Interviewer: The target is a DUF5677 domain-containing protein from Gammaproteobacteria, possibly just one domain of it: MNYISDFRKRHLIDKKANLSSIQTSLEGAAEANKIAYGYISEIEAKDDSEHFQLLSYTNLIGRIYEQVEGMLATIAINCPTSSEALGRVVIEGSINLTYMAMFGNEKTLLAFLSSWVTEHQRKLNEWSENIKSKEYSERVQPMIAERMAVVDIYNEFVQQGINKFGADVGEFRNIWPKSIYKRFEAVGKEDAYYENYHRLSGASHITAEDTISWLLSLNFDDQQRINLAKEAWAYSIMMARLSSLFFIDAVAASCIHFGMRSGTELERMRELKENIIRSVQDIAKSAGVPMI

The starting design is an 87-residue minibinder: MKEEFKEILKKYKEEIDEYPEEEREILKEFLKELEEFIESDDFTYKGFKKIIYKYLIKFYKAKLDQKAFQKIVNDLFYLFWKNFDGF

A model of the two together, with the target as the first chain:
Amino acid sequence: MNYISDFRKRHLIDKKANLSSIQTSLEGAAEANKIAYGYISEIEAKDDSEHFQLLSYTNLIGRIYEQVEGMLATIAINCPTSSEALGRVVIEGSINLTYMAMFGNEKTLLAFLSSWVTEHQRKLNEWSENIKSKEYSERVQPMIAERMAVVDIYNEFVQQGINKFGADVGEFRNIWPKSIYKRFEAVGKEDAYYENYHRLSGASHITAEDTISWLLSLNFDDQQRINLAKEAWAYSIMMARLSSLFFIDAVAASCIHFGMRSGTELERMRELKENIIRSVQDIAKSAGVPMI
Amino acid sequence: MKEEFKEILKKYKEEIDEYPEEEREILKEFLKELEEFIESDDFTYKGFKKIIYKYLIKFYKAKLDQKAFQKIVNDLFYLFWKNFDGF
Repeated sequence: MNYISDFRKRHLIDKKANLSSIQTSLEGAAEANKIAYGYISEIEAKDDSEHFQLLSYTNLIGRIYEQVEGMLATIAINCPTSSEALGRVVIEGSINLTYMAMFGNEKTLLAFLSSWVTEHQRKLNEWSENIKSKEYSERVQPMIAERMAVVDIYNEFVQQGINKFGADVGEFRNIWPKSIYKRFEAVGKEDAYYENYHRLSGASHITAEDTISWLLSLNFDDQQRINLAKEAWAYSIMMARLSSLFFIDAVAASCIHFGMRSGTELERMRELKENIIRSVQDIAKSAGVPMI
Repeated sequence: MKEEFKEILKKYKEEIDEYPEEEREILKEFLKELEEFIESDDFTYKGFKKIIYKYLIKFYKAKLDQKAFQKIVNDLFYLFWKNFDGF
């Protein structure tokens, strides 16, 4: 048995079948995100500070874009709950990047990288300590040490950047807002925290809300269940499109941060956002659900 | 863009007494530095970011609420997006 071939069959990955309704639902968002993603590659760094930042931003945007692609792909293969969970990841990453572009600099970026290194070192030390008394300690300690050696290489790289740019990591350690809500607030999107990001938390965390909703639906007749399924599908498509707006904003803020050469790209991204917003309004009206 | 920038600064200067006393002096300094920035040779987004970072640190070290500061930054950032002419 070929497990990869079976997986592809179950999800229609190899089929060229007409999926026009799904394609129509995704095409505008997929095009918009791809066009926006392409603009970061057109930026040239003017000095060492911009070069370091551009490499970092390009990586971060690319990682978020991969999540955007996954979000849209899970809709295309009929996994809409997975799309909602990935949409939350897209929104969070995009808000973090927008905050960095608006309020940060090379020193803030180094603090972000340093905090990951520090936290990962702490977790590896914690793991090593927690297993000292276990029978398997001799087997696992070398694995922890190998991972620590990699983290130490990352730390050396970050320290070189800190020394080069004269960063005071202590000064920048807490400049990053502690809560995701505060990051939304800082970029002027506090309403979106409740309307989009928080609403998606049920998909990212398996909560009692989903179970309660399902139990209630057991009393629905067939037409009520069909309507519920249609509304759930429309919601997932709408949220994927709304999540794309945050990605486009993050790319635009990044381009502004690096001083993009012309306004044509920024105007195009604004047009793409407006098209997405109109499409969400149309979907909401068609499905009889709120725009939120 | 300079005129739209000045209009936003005028709005916040007129509203300054509506903000908590604790942050007024830093906000006044921020607005004054932005007024000087408009007329400087460094009136670019990069110059804007230097001022933003300076006052972000000041608000943070003073342990002050940043809502007013963040609102001003958001209003002005939009002008750079709307009226962006490049590097």

Where do they meet?

Designer: The binder's third and fourth helices lie across a mostly helical surface. The target offers hydrophobic Met102, Phe103 and Ile256, exposed backbone at Ala101, Gly104 and Ala186, and acidic Glu50, Glu171, Glu185 and Asp249. All structures and binding effects here are computed, not measured.

Interviewer: Replacements are always in the binder. Take Lys61Ile/Phe77Lys/Phe87Leu. Lys61 pairs with target Glu171, Phe77 rests on Met102, Ala253 and Ile256, and Phe87 on Gly259. Is complex formation favoured or disfavoured?

Designer: Disfavoured, the prediction says, with no reliable placement on the target. Putting a charge into Phe77's hydrophobic patch is a likely cost, though a salt bridge is also removed.

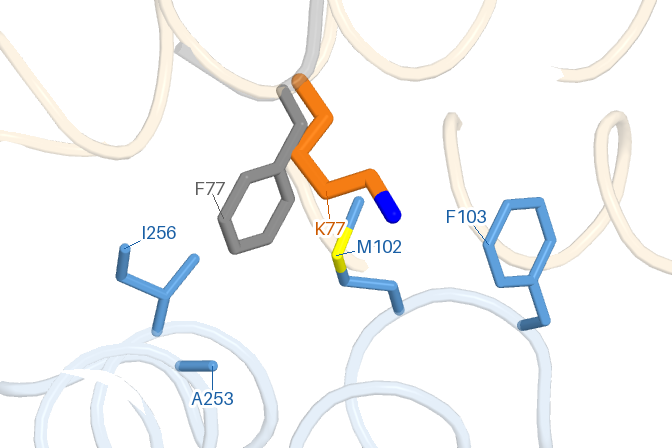
Phe77Lys overlaid on the earlier pose near Met102, Ala253 and Ile256, with the old side chain gray, the new orange and target residues blue. Throughout, dashed lines are the polar contacts of just the one model drawn; the discussion ignores those that don't recur across predictions.

Interviewer: In Lys46Glu/Ile57Ala/Gly86Ser, the binder's Lys46 pairs with target Asp47 and Glu50, Ile57 touches Glu171 and Phe172, and Gly86 has no lasting contact. How would you classify the effect on affinity?

Designer: Detrimental, as modelled, and the pose is uncertain. Glutamate would probably repel the acidic pair, while alanine offers less packing surface.

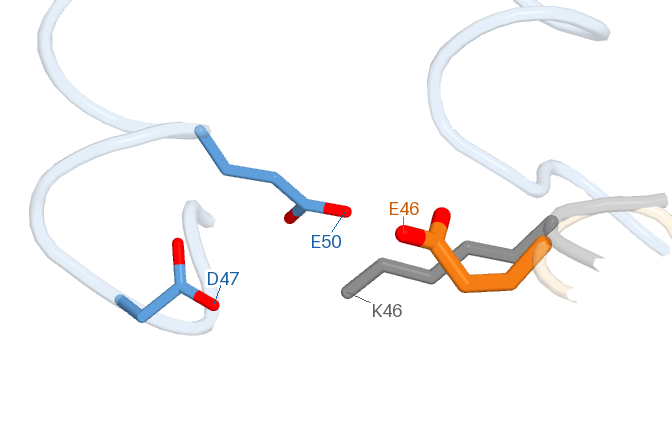
Lys46Glu beside target Asp47 and Glu50.

Interviewer: With Tyr53Lys/Phe87Met, the old tyrosine lies against target Asn105 and Phe172, and Phe87 against Gly259. Does this candidate outperform the running best?

Designer: No, it is predicted to underperform, without a dependable pose. Lysine may substitute poorly for a broad ring, especially near target Lys107.

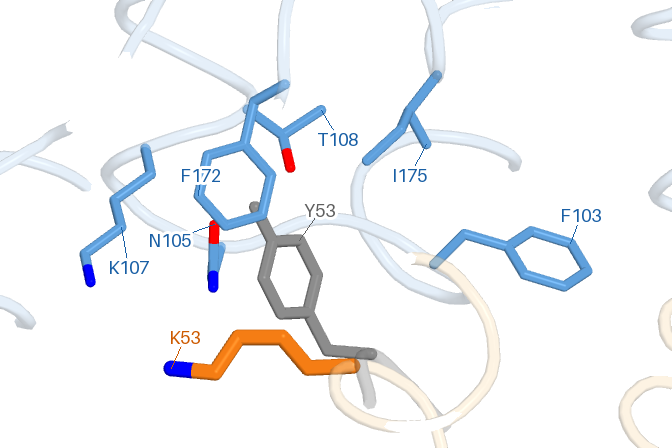
Tyr53Lys near target Asn105, Lys107 and Phe172.

Interviewer: Consider Lys49Glu/Phe69Asn. Lys49 hydrogen-bonds to target His257 and the backbone of Ala101 and Gly104, and lies along Met102 and Phe103. Phe69 grazes Phe103. Briefly, what is the expected effect?

Designer: It is expected to diminish binding, and no clear arrangement emerges. Lysine can donate hydrogen bonds to backbone carbonyls, whereas charged glutamate cannot, which plausibly matters here.

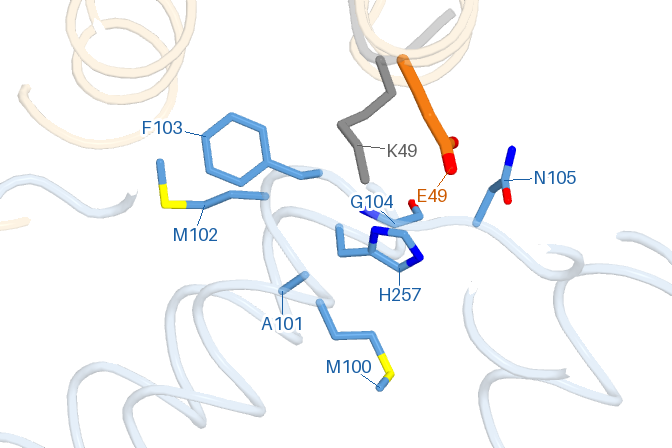
Lys49Glu among target Ala101, Gly104 and His257.

Interviewer: Lys61Tyr/Phe69Met replaces the partner of target Glu171 and that light touch on Phe103. Might it bind more poorly?

Designer: Yes, poorer binding is expected, with the docking unresolved. Losing the salt bridge could contribute, but Phe69 changes too.

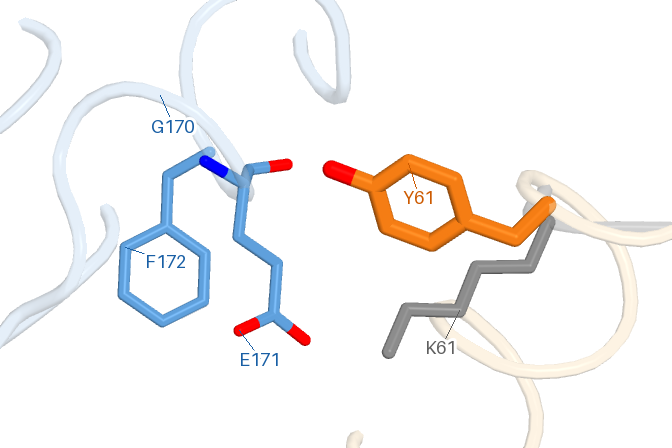
Lys61Tyr overlaid on the earlier pose near target Glu171 and Phe172.

Interviewer: Lys49Trp/Phe87Tyr puts rings at the lysine bonded to target Ala101, Gly104 and His257, and at the Gly259 contact. Is it a stronger binder?

Designer: No, weaker by prediction, and it cannot be placed with confidence. Bulky tryptophan probably cannot reproduce the hydrogen bonds of lysine's slender tip.

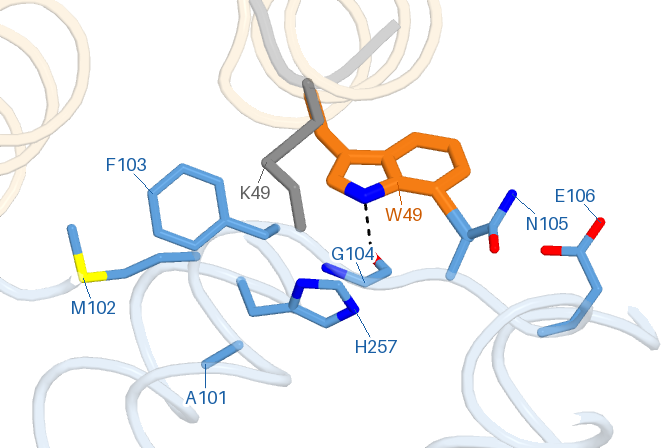
Lys49Trp near target Ala101, Gly104 and His257.

Interviewer: In Tyr60Gln/Phe87Thr, the outgoing rings touch target Asn174 and Gly259 respectively. Does the change favour or disfavour the complex?

Designer: It favours it in the model, so this becomes the running best. Gln60 still meets Asn174, while Thr87 has no stable partner. The binder's Trp81 gains a hydrogen bond to the Leu266 backbone, though Leu56 loses target Ile175 and Ile57 loses Phe172. Smaller polar residues may suit these edges, but neither replacement can claim the gain alone.

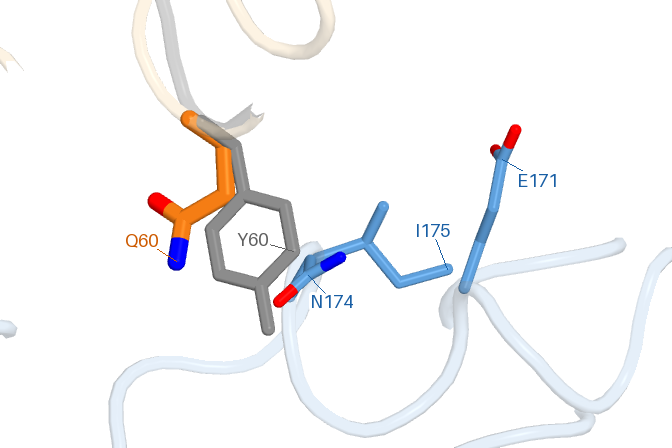
Tyr60Gln near target Glu171, Asn174 and Ile175.

Interviewer: Building on that comes Leu56Tyr/Phe84Lys. Leu56 now only brushes target Tyr99 and Phe103, while Phe84 covers Gly259, Met260 and Leu266. Enhancing, neutral or detrimental?

Designer: Strongly detrimental in the prediction, with no trustworthy pose. Tyrosine might crowd the interface, or lysine's charge might sit badly beside Met260 and Leu266.

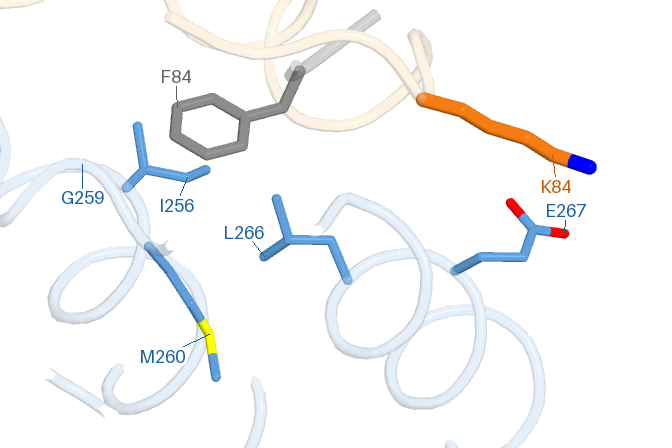
Phe84Lys overlaid on the earlier pose near target Gly259, Met260 and Leu266.

Interviewer: Now Tyr45Phe/Trp81Tyr/Phe84Gly. Tyr45 bonds to the target's Ala101 backbone and touches Ile256 and His257. Trp81 contacts Asp249, Ala252, Ile256, Leu266 and Arg270, and Phe84 covers Gly259, Met260 and Leu266. Does this beat the running best?

Designer: Yes, it is predicted to, and all three carry forward. Phe45 keeps the packing without the hydrogen bond. Tyr81 hydrogen-bonds to Asp249 and sits against Ala252, Ile256 and Arg270, its backbone still bonded to Arg270. Gly84 makes little contact, but the binder's Asp85 now reaches Gly259 and bonds backbone to backbone with Met260. Tyrosine's hydroxyl may suit the acidic edge, and glycine may let the tail settle, though their shares are unknown.

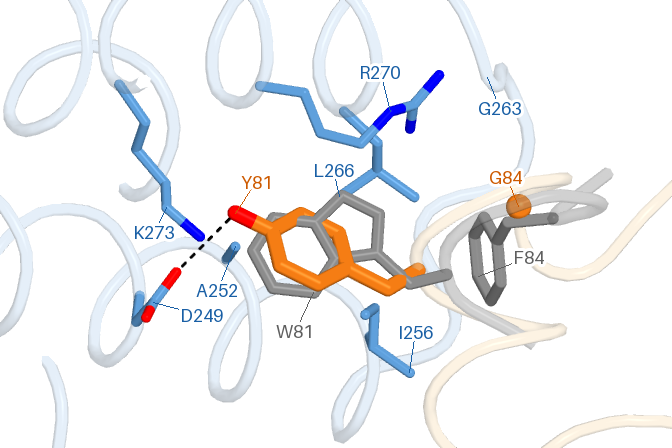
Trp81Tyr and Phe84Gly near target Asp249, Ile256, Leu266 and Arg270.

Interviewer: In Tyr53Leu/Lys82Phe/Gly86Asp, Tyr53 spans target Asn105, Phe172 and Ile175, Lys82's backbone bonds to Arg270, and Gly86 skims Arg261. What should happen to binding?

Designer: It is expected to diminish. Leu53 retains only Asn105, Phe82 just brushes Glu267, and Asp86 finds no steady partner. Despite new packing elsewhere, Tyr81 loses its Asp249 bond and Phe45 loses Ile256. Leucine seems too short to span the tyrosine's patch.

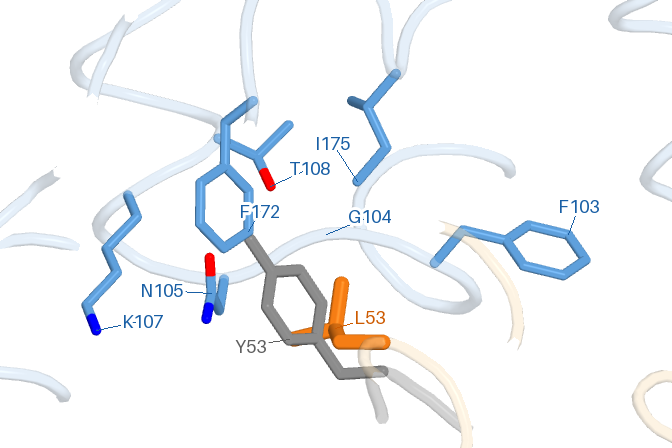
Tyr53Leu near target Asn105, Phe172 and Ile175.

Interviewer: What about Gln60Tyr/Asp85Ser? Gln60 touches target Asn174 and now bonds to its backbone, and Asp85 meets Gly259 and Met260. Might binding be poorer?

Designer: Yes, that is the prediction. Tyr60 bonds to the backbone of Glu171 and Asn174 and also touches Phe172 and Ile175, while Ser85 bonds to the Met260 backbone. However, the binder's Tyr53 and Ile57 both lose Ile175, so the ring may gain contacts at its neighbours' expense.

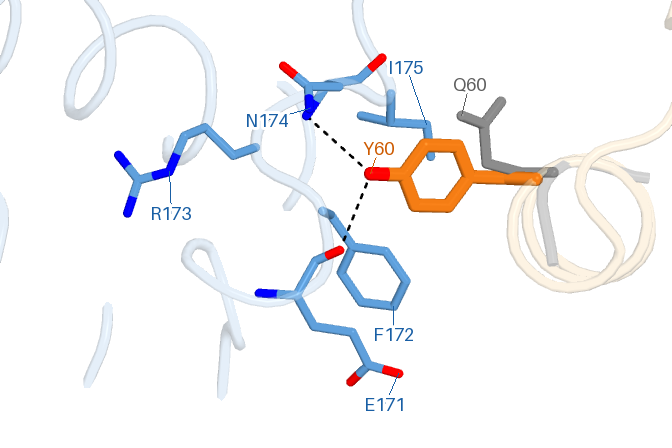
Gln60Tyr beside target Glu171, Asn174 and Ile175.

Interviewer: Lys49Phe/Tyr53Arg/Lys67Arg changes the lysine at target Ala101, Gly104 and His257, the ring on Asn105, Phe172 and Ile175, and the salt bridge to Glu185. Is it stronger?

Designer: No, it is modelled as far weaker, with no settled pose. Arg67 preserves the charge, so I suspect the lost hydrogen-bond donor at 49 and the lost ring at 53.

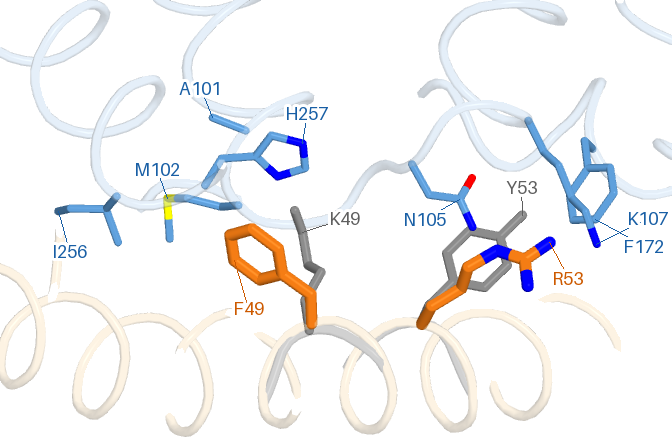
Tyr53Arg and Lys49Phe overlaid on the earlier pose near target Ala101, Asn105, Phe172 and His257.

Interviewer: For Asn74Thr/Asp85Ser, Asn74 bonds to the target's Ala186 backbone and touches Val187, while Asp85 lies at Gly259 and Met260. Is the complex favoured?

Designer: It is heavily disfavoured in the calculation. Thr74 keeps the Ala186 bond but trades Val187 for Met102, and Ser85 only grazes Leu266. Gln60's hydrogen bond moves from Asn174 to Glu171. These modest changes don't explain so large a drop.

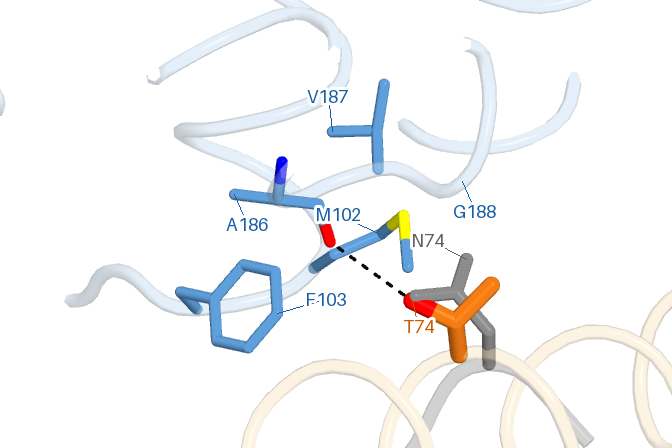
Asn74Thr near target Met102, Ala186 and Val187.

Interviewer: Take Lys49Phe/Phe80Asn. Lys49 has its bonds to target Ala101, Gly104 and His257, and Phe80 lightly touches Ile256 and Leu266. How do you classify it?

Designer: As severely detrimental to predicted affinity. The binder shifts, and Phe49 merely skims the lysine's partners. Asn80 gains hydrogen bonds at Arg261 and Arg270, but the binder's Lys46 loses its salt bridge to Glu50. This fits the idea that Lys49 holds the binder in register.

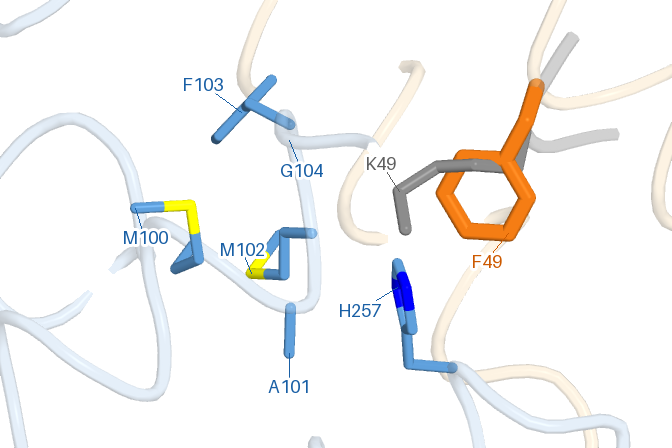
Lys49Phe near target Ala101, Met102, Gly104 and His257.

Interviewer: In Lys46Arg/Asp85Ser, the binder's Lys46 pairs with target Glu50, and Asp85 contacts Gly259 and Met260. Does it outperform the running best?

Designer: Yes, by prediction, and both replacements are kept. Arg46 preserves the salt bridge and adds a hydrogen bond to the Phe258 backbone, although it lies against the target's own positive Lys46. Ser85 only brushes Arg261, and Ile57 loses target Ile175. Arginine's broad tip, able to engage both partners, is the likelier cause, since Asp85Ser also appears in two poorer candidates.

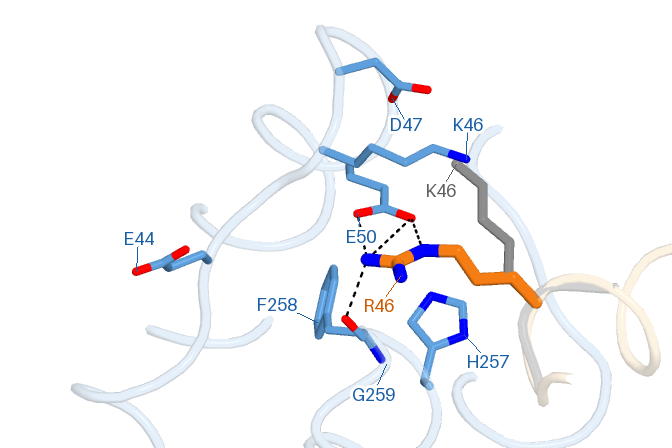
Lys46Arg near target Lys46, Glu50 and Phe258.

Interviewer: With Leu9Ile/Asn74Val, Leu9 in the first helix has no persistent target contact, and Asn74 meets Ala186 and Val187. In short, what do you expect?

Designer: Diminished binding is predicted. Ile9 stays out of the interface. Val74 touches Met102, Val187 and Gly188 but cannot make the Ala186 bond. Lys82 loses its bond to target Arg270, though Lys61 regains Glu171 and Ile57 regains Ile175. Because threonine keeps the Ala186 bond and also fares poorly, the branched shape they share may be the problem.

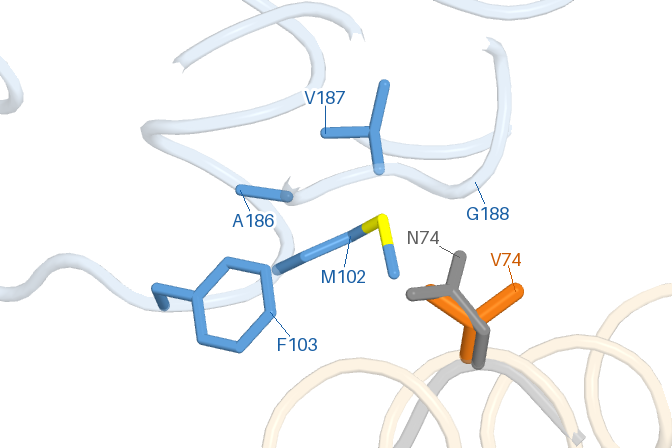
Asn74Val near target Met102, Ala186, Val187 and Gly188.

Interviewer: In Ile52Val/Ile57Asp/Gly86Glu, Ile52 rests on target Phe103, Ile57 grazes Glu171 and Ile175, and Gly86 grazes Arg261. Might this bind more poorly?

Designer: Yes, much poorer binding is expected. Val52 keeps Phe103, Asp57 has no lasting contact, and Glu86 reaches Gly259. Aspartate may be repelled by Glu171, but the contacts leave the size of the loss unexplained.

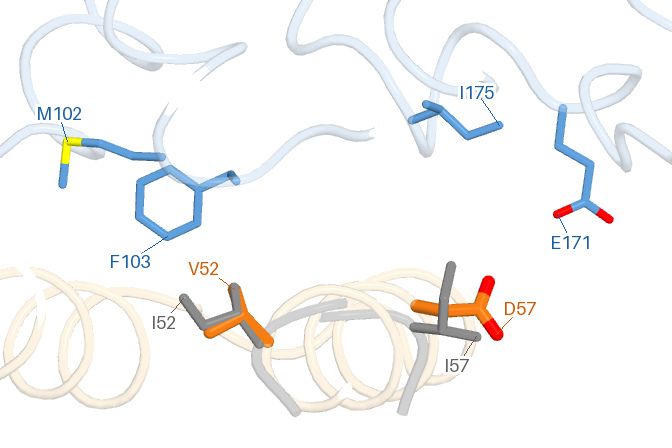
Ile52Val and Ile57Asp near target Phe103, Glu171 and Ile175.

Interviewer: Which design comes out best overall?

Designer: The one carrying Tyr45Phe/Lys46Arg/Tyr60Gln/Trp81Tyr/Phe84Gly/Asp85Ser/Phe87Thr. It is predicted to bind far better than the start, with a confidently modelled interface.

Its sequence is: MKEEFKEILKKYKEEIDEYPEEEREILKEFLKELEEFIESDDFTFRGFKKIIYKYLIKFQKAKLDQKAFQKIVNDLFYLFYKNGSGT

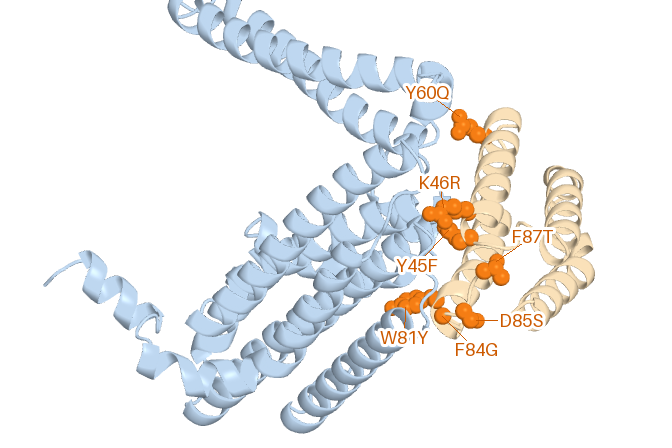
The final complex, with the target pale blue, the binder pale orange and side chains that differ from the start as orange spheres.

Interviewer: So what does this target want from a binder?

Designer: The predictions favour a hydrophobic centre. The binder's Phe45, Phe77 and Phe80 gather around target Ile256, while Ile52, Phe69, Gln70 and Val73 cover Phe103, and Tyr53 spans Asn105 and Ile175.

Around that, they favour well-placed hydrogen-bond donors: Lys49 for the target's Ala101 and Gly104 backbone, Asn74 for Ala186 and Tyr81 for Asp249. Positive Arg46 and Lys67 meet Glu50 and Glu185. Glutamine suits position 60, and small residues can serve in the tail at 84 and 87.

They argue against acids at 46, 49 or 57, rings at 49, a charge at 77, giving up the ring at 53, and threonine or valine at 74. Every candidate combines replacements, so each preference remains an inference.